Reading the interface between a minibinder and a monooxygenase

The starting design is an 80-residue minibinder that lays its first helix across helices and strands of its target, an antibiotic biosynthesis monooxygenase from unclassified Chloroflexota. Every structure and effect described here is predicted, and none is measured.

Target sequence: MITLTAKLTAAEGKADAMQAALVKMIAEVQAKEPGVMQYALHSVEGQPGVFFFYEQYADDAAFAAHRTTDHMKAFGAALGDLMDGRMELTRLNYIDGVKR

Starting binder sequence: EEEEEEEEEDEEFVFLFQYHFNLYILYHKMKRVARRMKEEGGDDEEEEERLRELREEYEEMQEEMAEFVEEMRRRRREKQ

At the center, binder V14, F17, F21 and I25 cover a largely hydrophobic surface that includes target L4, F63, M72, F75, L79 and M87. Binder Q18, N22, Y24, K29 and R32 hydrogen-bond to the target backbone. From the second helix, M61 and E64 reach target R86. Each step mutates the best design so far, called the parent.

Step 1. What does D10L/F13A do, early in the first helix?

Prediction: Computed binding goes up, and this becomes the parent. Binder D10 sat near the like charge of target D60, whereas leucine rests against target I2, F63 and R91. Alanine gives up most of F13's contact with target F63 and R67, and binder E7 gains a salt bridge to target R91. Trading repulsion for packing plausibly helps, though neither mutation is tested alone.

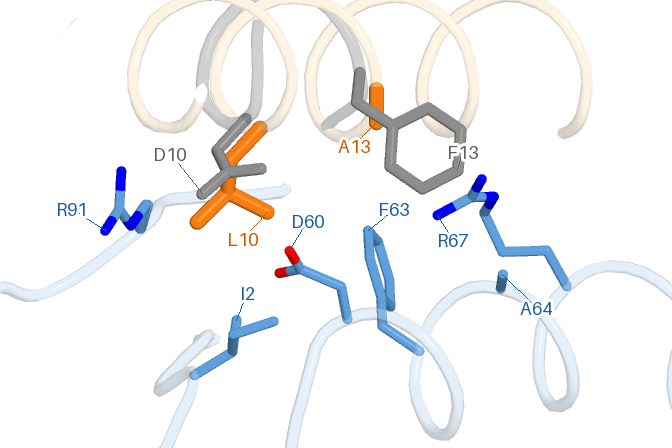
D10L/F13A near target I2, D60, F63, R67 and R91, with old side chains gray, new ones orange and target residues blue. Dashes in these pictures mark polar contacts in a single prediction; some don't hold up in repeat predictions, and the text doesn't count them.

Step 2. How does E7K/V14T/R32F/E64V fare?

Prediction: It is disfavored by the calculation, so the parent stays. Binder positions 7, 32 and 64 lose their salt bridges to target R91, D81 and R86, although binder E57 picks up R86. Threonine, similar in size to valine but polar, only grazes target L4, F63 and L89. Both losses of charge pairing and looser packing may contribute.

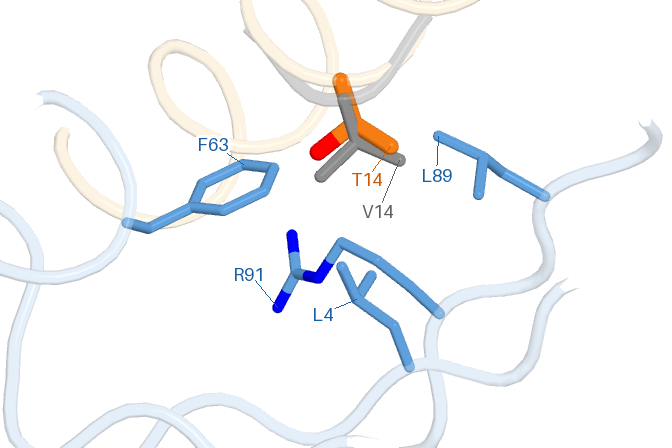
V14T beside target L4, F63, L89 and R91.

Step 3. What follows from Y19Q/E64D, one mutation in each of two helices?

Prediction: Predicted affinity decreases, and the pair is dropped. Glutamine loses Y19's glancing contact with target R86. Aspartate keeps E64's charge but is one carbon shorter, apparently too short to hold the salt bridge to that arginine. Binder E57 again pairs with it, without rescuing the design.

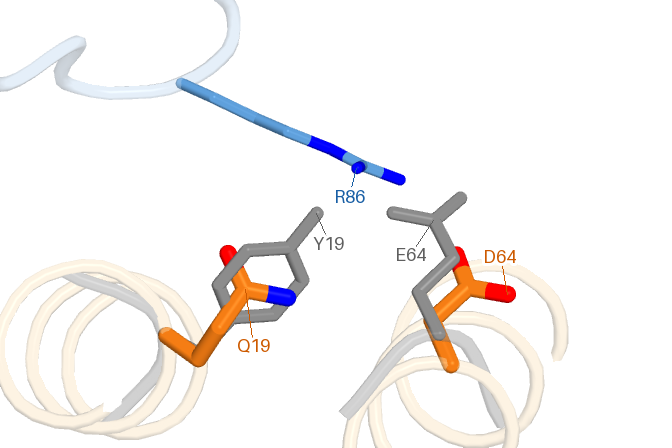
Y19Q/E64D around target R86.

Step 4. Where does E7K/Y19I/Y24P/K29L lead?

Prediction: The design is far less likely to bind, by the model, and is set aside. Binder positions 7, 19 and 24 keep no lasting contact, and L29 meets target D84 in place of G80 and M83. New polar contacts form elsewhere, but binder Q18 loses its hydrogen bond to target L89. Proline cannot donate a backbone hydrogen bond and may distort the first helix, making it a natural suspect.

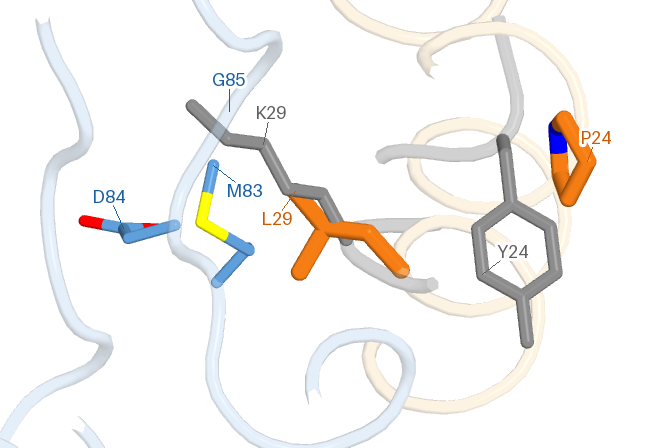
K29L and Y24P with target M83, D84 and G85, the parent overlaid on the variant's pose.

Step 5. What is the effect of L10A/Y19F/R32Q/E57L?

Prediction: The set is computed to be unfavorable and is not kept. Alanine lacks the leucine's reach to target I2 and F63, and the bridge from binder E7 to target R91 disappears. Q32 holds target D81 by a hydrogen bond instead of a salt bridge, while binder F19 and L57 make no stable contact. The result fits a role for bulk at position 10.

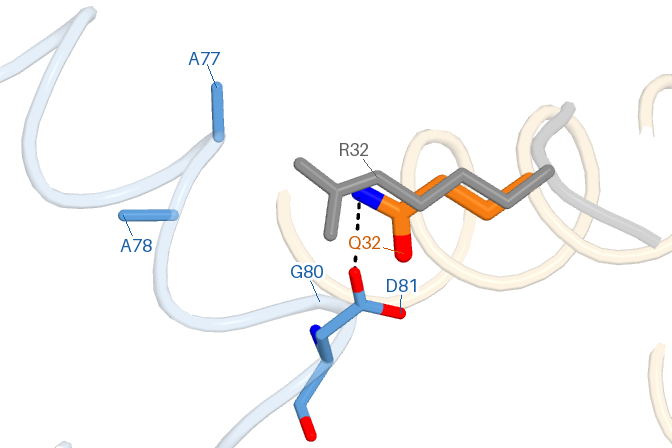
R32Q near target A77, A78, G80 and D81.

Step 6. How does V14I/I25V/H28Q/E60K compare with the parent?

Prediction: It is favored by the calculation, and all four mutations are carried forward. The larger I14 adds target R91 to its contacts with L4, F63 and L89, while binder V25 and Q28 keep their predecessors' partners. K60 puts a like charge near target R86, but binder E57 gains a salt bridge there. Binder Y24 loses its hydrogen bond to target K73. Fuller packing and the new bridge may outweigh these costs.

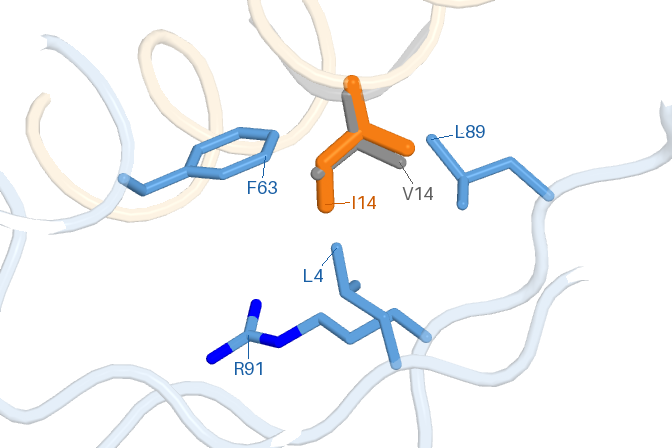
V14I among target L4, F63, L89 and R91.

Step 7. What happens when F17H/Y24F changes two rings in the first helix?

Prediction: Computed binding is about unchanged, so the parent stays. Histidine keeps target R67, M72 and L89 and adds F63, which binder L10 releases. F24 covers target K73, G76 and A77 as tyrosine did, suggesting that the ring matters more than its hydroxyl.

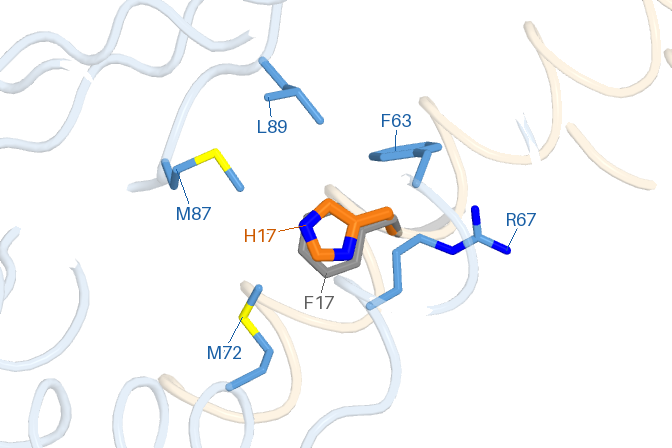
F17H with target F63, R67, M72, M87 and L89.

Step 8. What does the model make of I14S/N22L/V25H/E57Y?

Prediction: Predicted affinity decreases sharply, and the variant is discarded. The model cannot place it reliably, so its contacts are unknown. In the parent, I14 and V25 cover hydrophobic patches, N22 bonds to the backbone of target M87, and E57 pairs with target R86. Each replacement changes the chemistry behind one of those contacts, so no single culprit emerges.

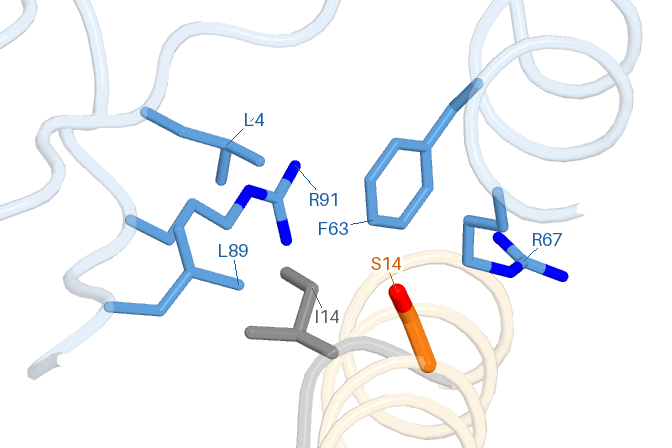
I14S near target L4, F63, R67, L89 and R91, the variant overlaid on the parent's pose.

Step 9. Which way does Y24F/R32L go?

Prediction: Predicted affinity stays about level, and the parent is retained. F24 again preserves the ring's contacts. Leucine still touches target D81 but loses arginine's salt bridge to it and the hydrogen bond to target A77. Those polar contacts therefore look dispensable in this setting.

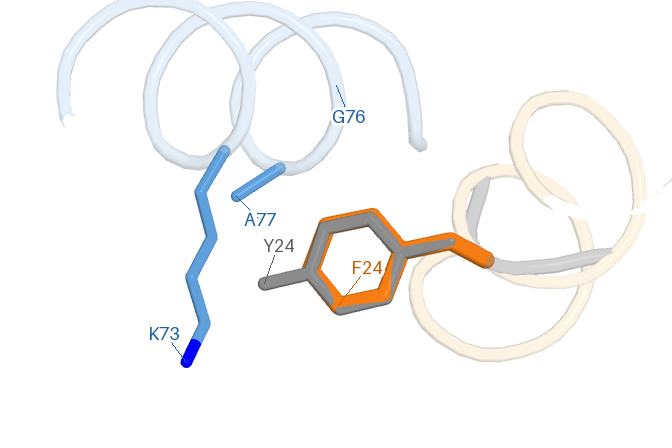
Y24F against target K73, G76 and A77.

Step 10. What comes of F17D/R32N?

Prediction: Computed binding goes down, and neither mutation is kept. D17 forms a salt bridge with target R67 but leaves M72 and L89, and binder L10 and F21 also lose some packing. N32 hydrogen-bonds to target D81. Since position 32 tolerated leucine, the missing ring at 17 is the likelier cause: a new charge pair need not repay lost packing.

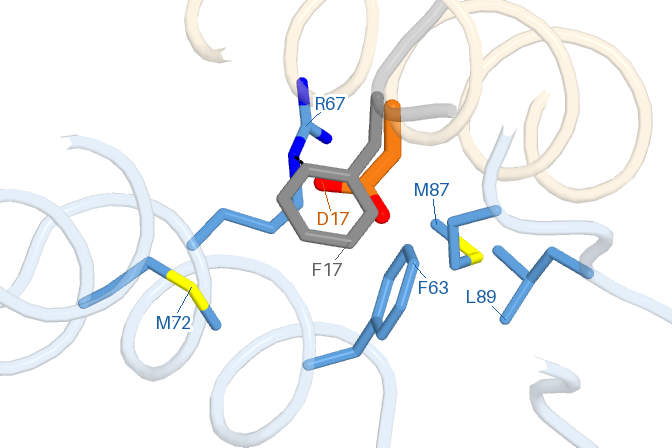
F17D beside target F63, R67, M72, M87 and L89.

Step 11. How does the design respond to E7V/F21R/Y24H/Q28N?

Prediction: The calculation strongly disfavors it, leaving the parent in place. R21 brings a charge onto a hydrophobic patch and loses target G76 and L79. H24 retains only target G76, N28 merely brushes target A77, and V7 cannot form a salt bridge with target R91. Weakened central packing probably accounts for part of the drop.

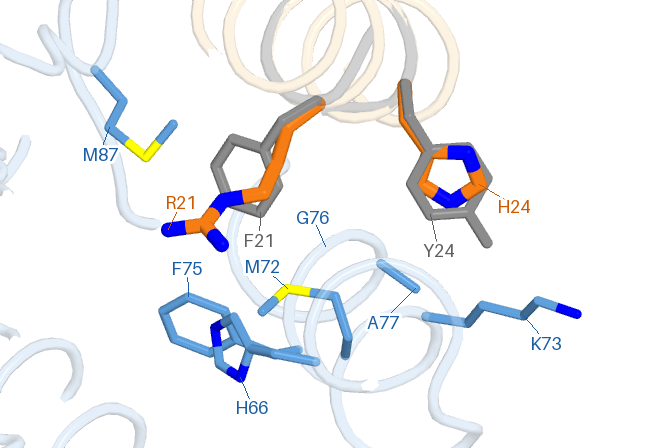
F21R and Y24H with target M72, K73, F75, G76, A77 and M87.

Step 12. What about L10V/Y24R/V25L/K29Q?

Prediction: By the model, this variant is much less likely to bind, and it is dropped. V10 holds only target I2, R24 leaves the target helix at K73, G76 and A77, and L25 loses target G76. Q29 bonds to the backbone of target M83 and G85. Glycine and alanine offer a flat surface that suits a ring, which may explain why a flexible arginine fails to settle there.

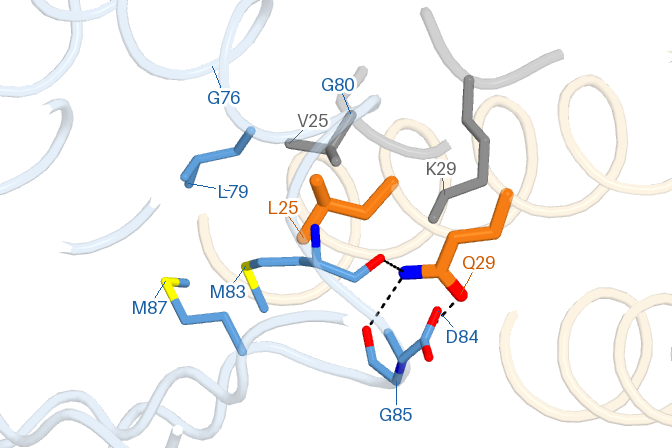
V25L and K29Q near target G76, L79, G80, M83 and G85.

Step 13. Where does E7K/F17Y/F21L/R32E leave the design?

Prediction: The combination is computed to be unfavorable, so the parent stands. Of the broad patch under binder F21, leucine keeps only target M87. Y17 exchanges target M72 for F63. The charge reversals at binder 7 and 32 remove the bridges to target R91 and D81, so the cost cannot be assigned to packing alone.

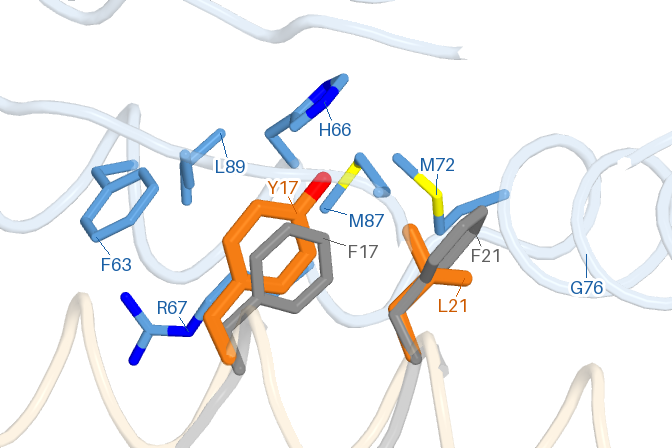
F17Y and F21L among target F63, R67, M72, G76, M87 and L89.

Step 14. What results from Q18E/Q28H?

Prediction: Computed binding holds roughly steady, and the parent continues. E18 loses contact with target E88 but keeps the packing and backbone hydrogen bond at L89. H28, the starting residue, lies against target A77 as glutamine does. Both positions appear to allow some variation.

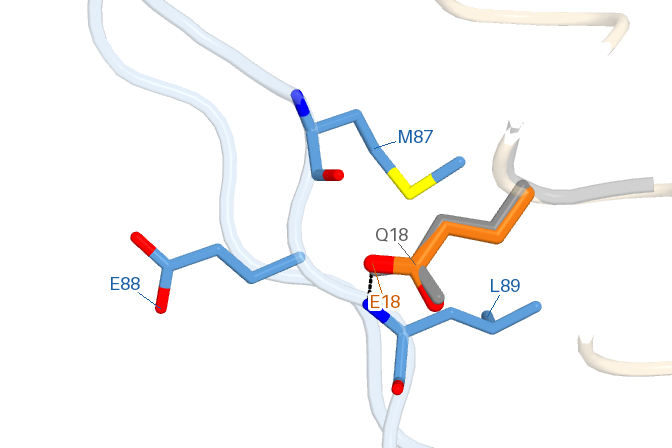
Q18E next to target M87, E88 and L89.

Step 15. How does F17Y/E64D turn out?

Prediction: Predicted affinity decreases, and the pair is set aside. Y17 keeps all of phenylalanine's partners and adds target F63, so its contacts do not explain the decline. D64 loses the salt bridge to target R86, as in step 3, which points toward the shortened acid.

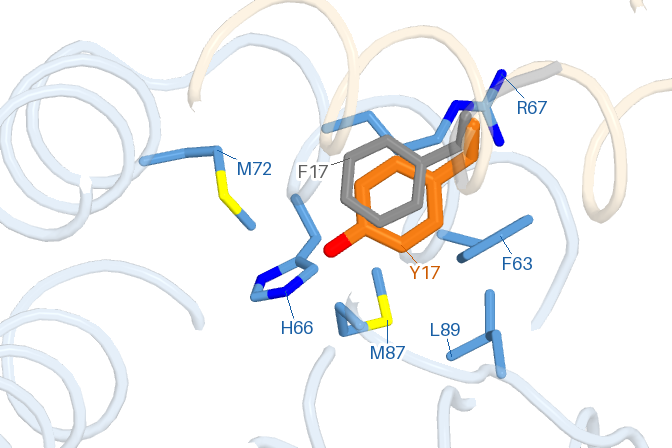
F17Y with target F63, H66, R67, M72 and L89.

Step 16. What does E7L/E64D do?

Prediction: It is disfavored by the calculation and is not adopted. L7 gives up the salt bridge to target R91, and D64 scarcely reaches target R86, which also loses its bonds to binder Y19 and E57. Leaving both arginines without their acidic partners is a plausible cause.

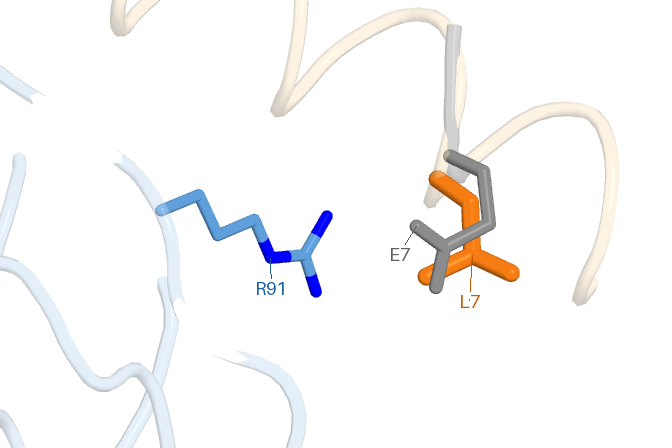
E7L beside target R91.

The best design overall comes from step 6 and carries D10L/F13A/V14I/I25V/H28Q/E60K. By the model, it is more likely to bind than the starting design, and its interface is predicted with confidence.

Final binder sequence: EEEEEEEEELEEAIFLFQYHFNLYVLYQKMKRVARRMKEEGGDDEEEEERLRELREEYEKMQEEMAEFVEEMRRRRREKQ

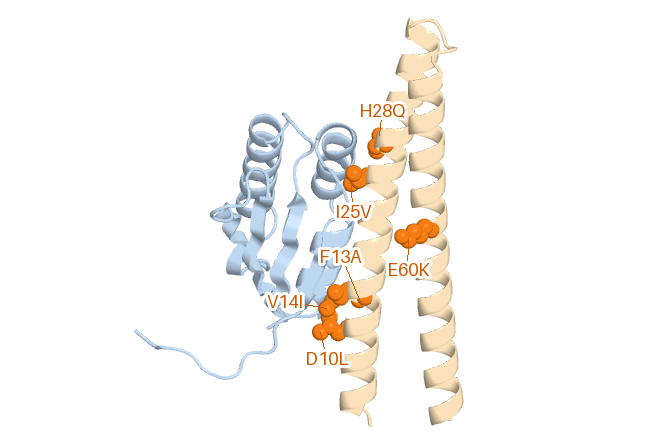
The whole final complex, with the target pale blue, the binder pale orange and side chains that differ from the start as orange spheres.

For this target, the predictions favor a hydrophobic stripe along the binder's first helix: leucine at 10 and isoleucine at 14 around target F63, phenylalanine at 21 over target M72, F75, L79 and M87, and valine or isoleucine at 25. Rings suit binder 17 (phenylalanine or histidine) and 24 (tyrosine or phenylalanine). Alongside, binder Q18, N22 and K29 hydrogen-bond to the target backbone, and glutamates pair with target arginines, binder E7 with R91 and binder E57 and E64 with R86. Binder positions 28 and 32 appear more forgiving.

The calculation disfavors designs that put small polar residues at binder 14, charges at 17, 21 or 24, or proline in the first helix, as well as those that remove the acid at 7 or shorten it at 64. Because the mutations always come in groups, each of these preferences remains an inference.